# Fitting a nanobody to a Striga retrotransposon protein

How do you cover a patch of aromatic and aliphatic side chains bordered by charged loops? Burying nonpolar surface is favorable, but polar groups that lose their water need new partners. This is the problem our target, a retrotransposon protein sequence from Striga, poses for a nanobody binder.

Target sequence: MRIEVKNGKSIRIWDKHWIPDFVGQEVQLLPGVERGIHWVSDLLQGDGRGWDEDKVRATFTTEFCNSVLSIKSLKPDQEDFWIWSLDRKGSLKPIDIVIKLKG

Starting nanobody: EVQLVESGGGLVQPGGSLRLSCAASGGDISRSMMGWFRQAPGKEREFVAAIILIRGRTAYADSVKGRFTISADNSKNTAYLQMNSLKPEDTAVYYCAKSDFGGSTDWGQGTLVTVSS

Structure prediction before any mutation:
């Protein structure tokens, strides 16, 4: 189970569920992370369509940065959501369940 | 080792109600996603309902919205599915599922629900 990042406004940067390759693992933040960087949206370019690479590299260790910068799902007009990907027992196809982060 | 035990299935008439329980052991549900799935004979297992317990967020299949309610009781380490206005099409084996965030999914062995006049 993981978060799919869209506008990044509902996701804390230390959340264990939004960084591909590291889902469920403690997020490794660099010492001296800037005050005011709390939300994933704080790491985005002004238009919300790309990553501010300098901020990302100042926030996370190298392995985490590479995974963050690989995220291509950004859409400023869409909310972030939970996705639960499951194998259907007795089926060859997975099931994806989408749940809103905010209500 | 997480184990999930479903109970509460049985035979009920159309329009009736049942409450399913999923008791978890070997793991705490309070930081998990819990869900219910069902499989009718000759069909694939399908999603019914889910709850993210730390957030209290729920989702339902369209076919059960307004009739089924998922809930949980952290003190009993148990998830529930209240099924109202049951239809013959709801006849299936109902499975409980549990995932930790980033973890694999644990499945119960199922409980049979038969809706028939």
């Amino acid at each position: 189970m993981r978060i799919e990042v869209k506008n990044g406004k509902s996701i804390r940067i230390w959340d264990k569920h939004w960084i591909p390759d590291f889902v469920g693992q403690e997020v490794q933040l660099l010492p001296g992370v800037e005050r005011g960087i709390h939300w994933v949206s704080d790491l985005l370019q002004g238009d919300g369509r790309g990553w501010d690479e300098d901020k990302v590299r100042a926030t996370f260790t190298t392995e985490f940065c590479n995974s963050v910068l690989s995220i291509k799902s950004l859409k400023p007009d869409q909310e972030d959501f939970w996705i639960w990907s499951l194998d259907r027992k007795g089926s060859l196809k997975p099931i994806d369940i989408v749940i809103k982060l905010k209500g | 080792e997480v184990q999930l035990v479903e109970s509460g299935g049985g035979l009920v008439q159309p329009g009736g109600s049942l409450r399913l329980s999923c008791a978890a052991s070997g793991g705490d549900i309070s930081r998990s996603m819990m869900g219910w799935f069902r499989q009718a004979p000759g069909k694939e297992r399908e999603f019914v309902a889910a709850i993210i317990l730390i957030r209290g967020r729920t989702a339902y299949a369209d076919s059960v919205k307004g009739r089924f309610t998922i809930s949980a009781d952290n003190s009993k380490n148990t998830a529930y599915l209240q099924m109202n206005s049951l239809k013959p099409e709801d006849t299936a084996v109902y499975y409980c599922a549990k995932s930790d965030f980033g973890g694999s999914t644990d499945w119960g062995q199922g409980t049979l629900v038969t809706v028939s006049s």

The structures and outcomes here are all model predictions, untested by experiment. Numbering is sequential along each chain, rather than following an antibody scheme. Each round makes one substitution in the running best, initially the starting nanobody.

## Round 1: Arg57Lys

Problem: What does Arg57Lys, in CDR2, do to predicted binding?

Solution: Very little, so the starting design stays. Arginine rests against target Lys102, whereas lysine hydrogen-bonds to the backbone of target Gly103. Exchanging one long, positive side chain for another appears to be an even trade.

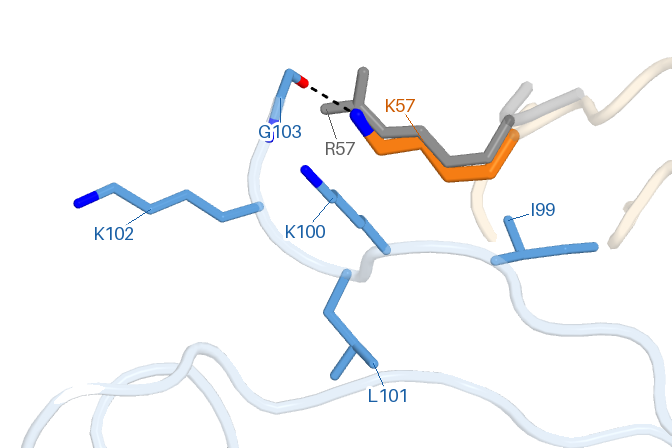
Arg57Lys near target Lys102 and Gly103, with the old side chain gray, the new one orange and target residues blue. Dashes in these pictures mark polar contacts in a single prediction; the text follows the consensus of the predictions, so the two can differ.

## Round 2: Met33Ala

Problem: Is predicted binding lost with Met33Ala, in CDR1?

Solution: No, it is gained, and this becomes the running best. Methionine touches target Met1, Trp84 and Ile99; alanine keeps only Met1 in this model. However, binder Thr105 now contacts and hydrogen-bonds to target Trp84, while binder Ser99 shifts its hydrogen bond from Trp84 to the Met1 backbone. Removing bulk may let CDR3 settle more comfortably.

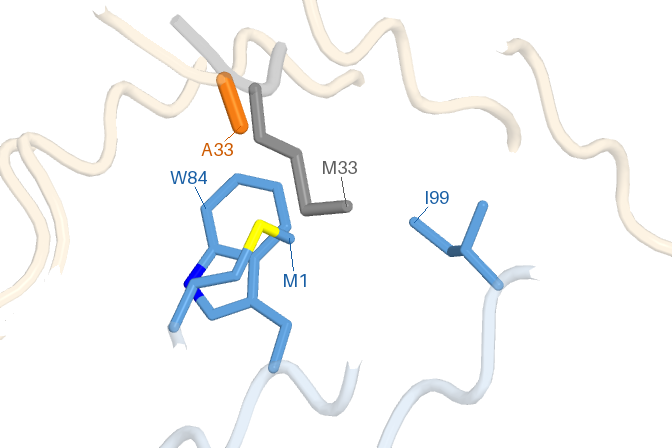
Met33Ala beside target Met1, Trp84 and Ile99.

## Round 3: Ser99Lys

Problem: Rate Ser99Lys, in CDR3, for its expected effect on binding.

Solution: Very harmful, most likely, and it is dropped. Serine sits against target Trp84 and hydrogen-bonds to the target Met1 backbone. With lysine, the complex cannot be placed reliably. A long, charged chain probably fits this space poorly.

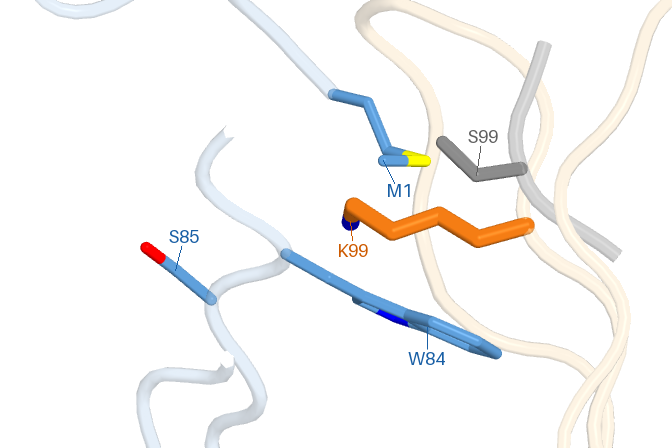
Ser99Lys near target Met1, Trp84 and Ser85.

## Round 4: Gly102Tyr

Problem: How does Gly102Tyr, in CDR3, affect modelled binding?

Solution: It weakens, so glycine stays. Glycine only grazes target Met1 and Val23, while tyrosine reaches target Gly24. Binder Ala33 also gains contact with target Trp84, and binder Arg31 moves away from the like-charged target Lys16. These seemingly helpful changes do not explain the decline; perhaps the loop needs glycine's flexibility.

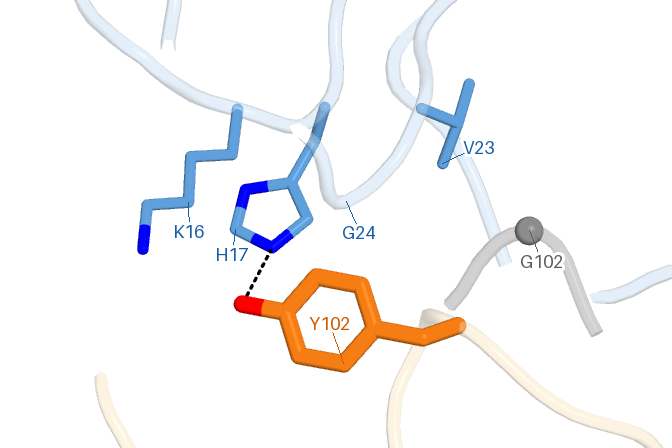
Gly102Tyr near target Val23 and Gly24.

## Round 5: Ile52Tyr

Problem: Does predicted binding suffer with Ile52Tyr, in CDR2?

Solution: Yes, severely, and isoleucine is retained. It nestles among target Met1, Trp82 and Ile99, whereas tyrosine yields no dependable binding arrangement. A larger, rigid ring ending in a hydroxyl presumably overfills this nonpolar cluster.

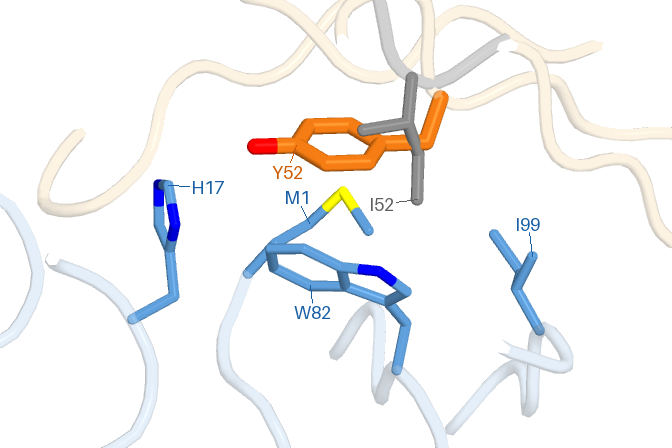
Ile52Tyr among target Met1, Trp82 and Ile99.

## Round 6: Gly35Thr

Problem: How would you rate Gly35Thr, in CDR1, for predicted binding?

Solution: Strongly detrimental, so it is discarded. Glycine just brushes target Trp84, and threonine leaves the docking uncertain. Glycine's likely contribution is empty space for the tryptophan ring, which a branched side chain would occupy.

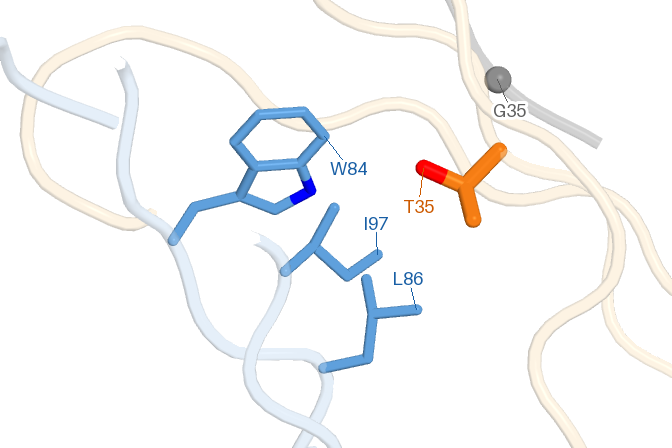
Gly35Thr near target Trp84, Leu86 and Ile97.

## Round 7: Arg57Ser

Problem: What consequence does Arg57Ser, in CDR2, have for predicted binding?

Solution: Binding becomes stronger, giving a new running best. Here arginine lies along target Leu101 and Lys102, hydrogen-bonding to the Leu101 backbone. Serine instead hydrogen-bonds to target Trp82 and the Lys100 backbone. Binder Arg55 gains contact with target Leu101 and a hydrogen bond to the target Ser10 backbone, although binder Trp107 loses touch with target Leu86. Since lysine changed little, a short, uncharged group may better suit the target's lysine-rich tail.

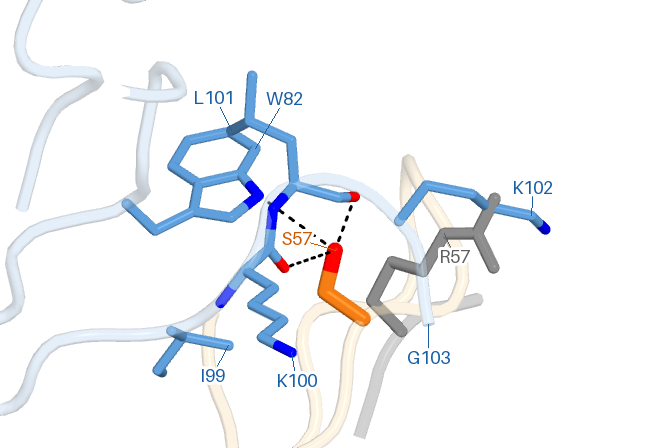
Arg57Ser near target Trp82, Lys100, Leu101 and Lys102.

## Round 8: Ile54Phe

Problem: Is modelled binding lost with Ile54Phe, in CDR2?

Solution: Yes, it declines, and isoleucine remains. Isoleucine touches target His17; phenylalanine touches Trp82 as well. Yet the hydrogen bonds from binder Arg55 to the target Ser10 backbone and from binder Ser57 to target Trp82 disappear. The ring may win its extra contact by displacing its neighbors.

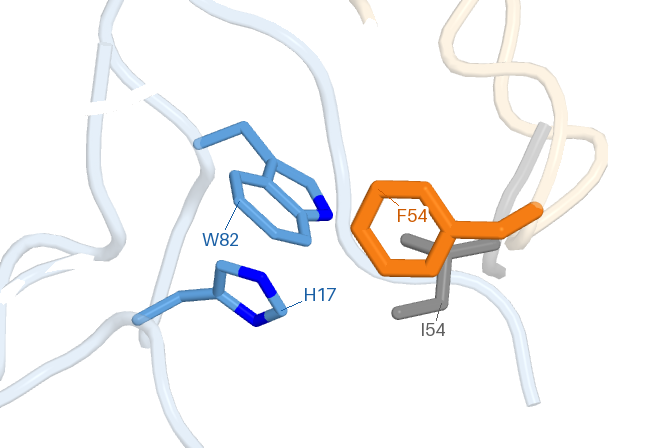
Ile54Phe beside target His17 and Trp82.

## Round 9: Ala33Lys

Problem: Rate Ala33Lys, in CDR1, as a modification to predicted binding.

Solution: Very harmful, so alanine stays. In the running best it touches target Met1 and Trp84, but lysine produces no trustworthy complex. Lysine restores methionine-like length and adds a charge, which is probably costly to bury here.

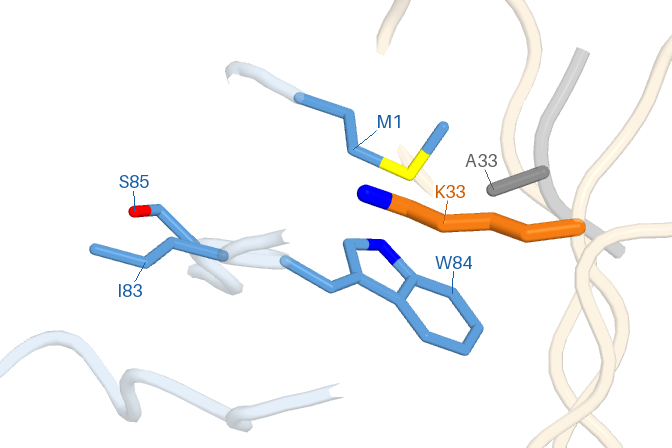
Ala33Lys near target Met1 and Trp84.

## Round 10: Ala59Gly

Problem: What does Ala59Gly, in CDR2, mean for computed binding?

Solution: Essentially no change, and the running best stands. Alanine's methyl group leans on target Ile99, which glycine hardly reaches. That small contact apparently contributes little.

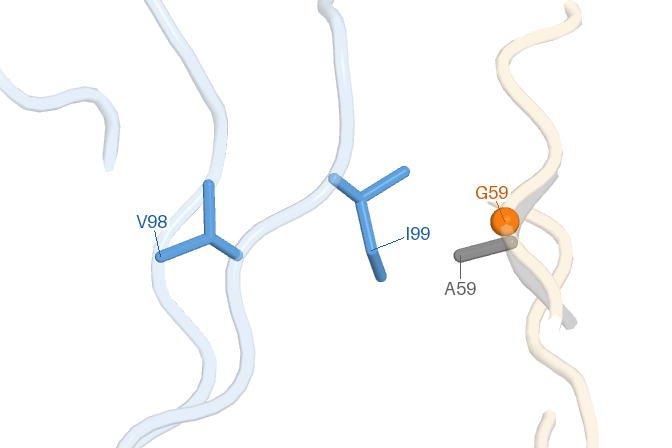
Ala59Gly beside target Val98 and Ile99.

## Round 11: Ala33Ser

Problem: Does predicted binding fall with Ala33Ser, in CDR1?

Solution: Yes, sharply, so the substitution is rejected. Both side chains touch target Met1 and Trp84, though binder Ser57 loses its hydrogen bond to target Trp82. The contacts hardly explain so large a drop. Burying an unpartnered hydroxyl might: taken together, methionine, alanine, lysine and serine suggest that this position should be both small and nonpolar.

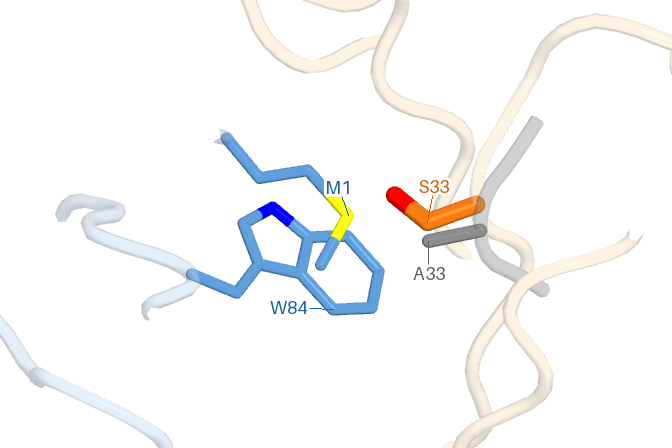
Ala33Ser against target Met1 and Trp84.

## Round 12: Arg55Gln

Problem: Rate Arg55Gln, in CDR2, for its expected effect on binding.

Solution: Neutral, most likely, and arginine is kept. It forms a salt bridge with target Asp15, hydrogen-bonds to the Ser10 backbone and touches Trp82 and Leu101. Glutamine retains only Trp82, hydrogen-bonding to it while binder Ser57 ceases to. The salt bridge seems dispensable, perhaps because water competes for both charges.

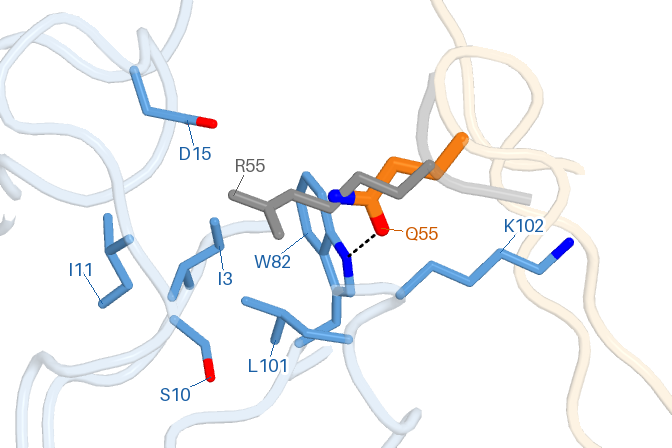
Arg55Gln near target Ser10, Asp15, Trp82 and Leu101.

## Round 13: Phe101Pro

Problem: How does Phe101Pro, in CDR3, affect predicted binding?

Solution: It strengthens, and this design takes over as the running best. Proline keeps phenylalanine's contacts with target Met1, His17 and Val23, giving up Trp82. In the binder's framework, the Arg45 backbone gains a hydrogen bond to target Arg88, and Trp107 gains one to the target Asp87 backbone. Proline's compact, rigid ring may shape CDR3 so that the framework seats better.

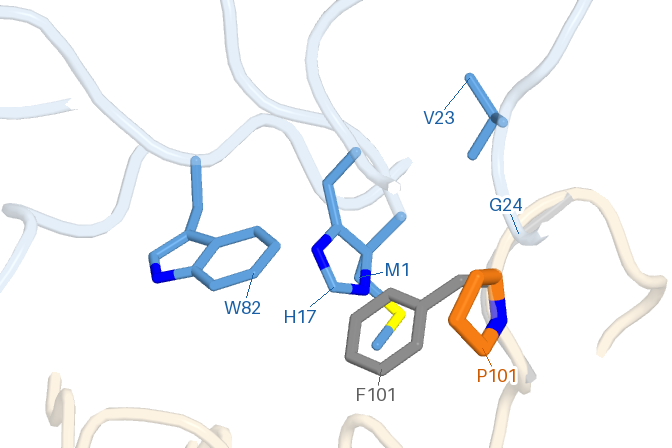
Phe101Pro near target Met1, His17, Val23 and Trp82.

## Round 14: Pro101Trp

Problem: Is predicted binding lost with Pro101Trp, in CDR3?

Solution: Yes, it declines, so proline carries forward. Tryptophan keeps target His17 and Val23 but exchanges Met1 for Gly24, and the framework hydrogen bonds just gained vanish. Both aromatics fare worse than proline, suggesting that loop shape matters more here than surface area.

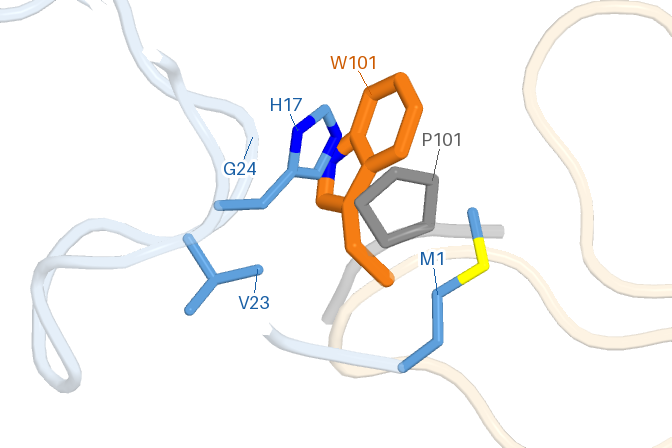
Pro101Trp near target Met1, His17, Val23 and Gly24.

## Round 15: Ser32Arg

Problem: How would you rate Ser32Arg, in CDR1, for modelled binding?

Solution: Highly damaging, and serine stays. Either residue only skims target Met1, but the surroundings shift. Binder Ala33 loses target Met1, and binder Ile54 loses target His17. Binder Arg45 gives up its backbone hydrogen bond to target Arg88 and approaches the like-charged Lys89. Despite a new hydrogen bond from binder Ser57 to the target Leu101 backbone, the bulky arginine seems to unsettle the whole fit.

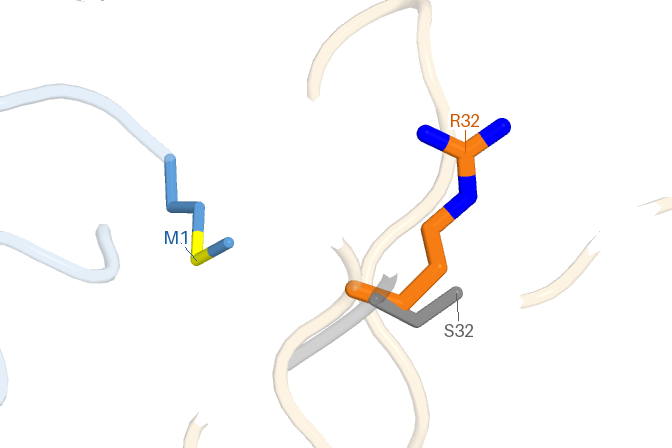
Ser32Arg beside target Met1.

## Round 16: Ser99Lys

Problem: What does Ser99Lys do to predicted binding now that CDR3 carries Pro101?

Solution: Binding becomes much weaker, so serine is retained. Here serine touches and hydrogen-bonds to target Trp84; lysine touches Trp84 and Met1 without that bond. Binder Asp100 gains a backbone-to-backbone hydrogen bond with target Met1, and binder Thr105 bonds to Trp84. However, binder Ile54 loses target His17, and binder Trp107 loses its bond to the target Asp87 backbone. Accommodating lysine apparently strains the rest of the interface.

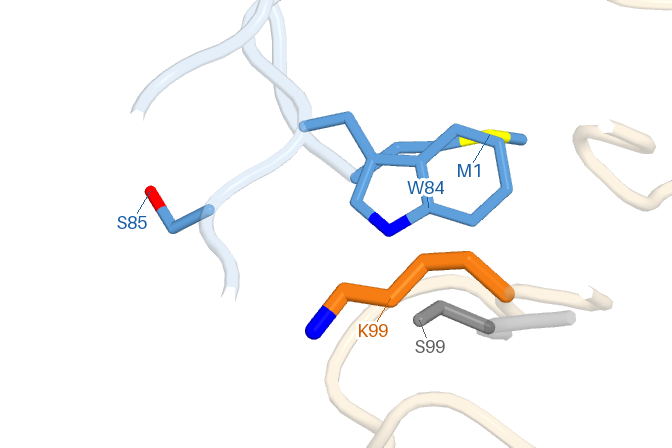
Ser99Lys near target Met1, Trp84 and Ser85.

## Round 17: Ile54Lys

Problem: Does computed binding suffer with Ile54Lys, in CDR2?

Solution: Yes, it weakens, and isoleucine stays. Isoleucine rests against target His17, while lysine makes no lasting contact, probably preferring water. Alongside phenylalanine's result, this suggests that a moderately sized nonpolar group fits best.

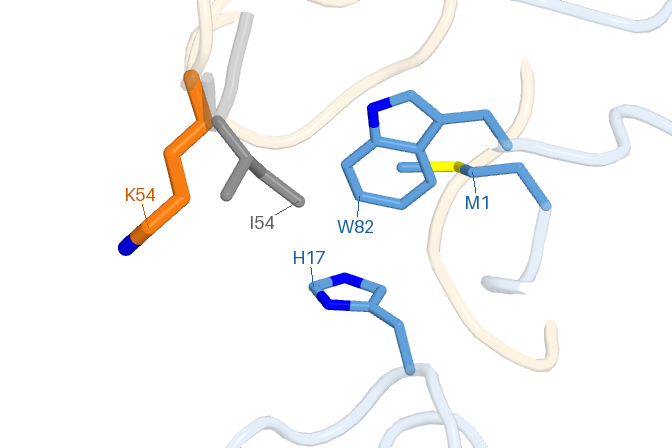
Ile54Lys near target Met1, His17 and Trp82.

## What this target wants

The best design is Met33Ala/Arg57Ser/Phe101Pro, with a confidently modelled interface and far better predicted binding than the starting nanobody.

Final nanobody: EVQLVESGGGLVQPGGSLRLSCAASGGDISRSAMGWFRQAPGKEREFVAAIILIRGSTAYADSVKGRFTISADNSKNTAYLQMNSLKPEDTAVYYCAKSDPGGSTDWGQGTLVTVSS

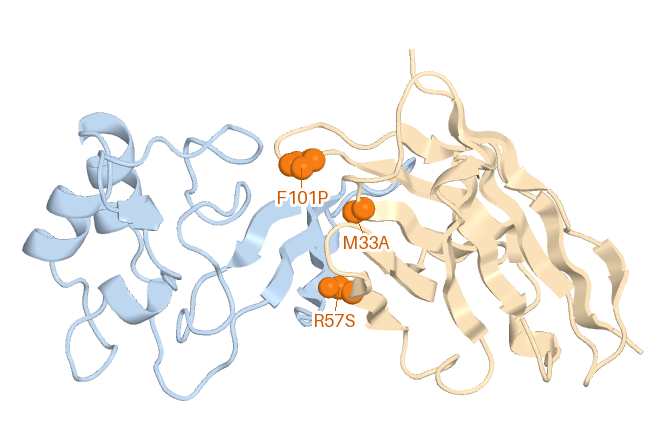
The final complex, with the target pale blue, the binder pale orange and the side chains at Met33Ala/Arg57Ser/Phe101Pro as orange spheres.

The predictions favor a close, uncrowded fit around target Met1, Trp82 and Trp84. On the binder, that means small, nonpolar Ala33, space at Gly35, a short hydrogen-bonding side chain at Ser99 and aliphatic Ile52. Binder Phe37 and Phe47, never varied, cover the neighboring nonpolar strands, including target Leu86, Ile95 and Ile97.

Farther out, the models prefer binder Ile54 and compact Pro101 against target His17, and short, polar Ser57 beside the target's tail. Binder positions 55 and 59 tolerate glutamine and glycine respectively, without gain.

The predictions disfavor lysine at binder positions 33, 54 and 99, a hydroxyl at 33, and added bulk at 32, 35, 52, 54, 101 or 102. On this surface, they reward side chains that leave room for their neighbors to fit.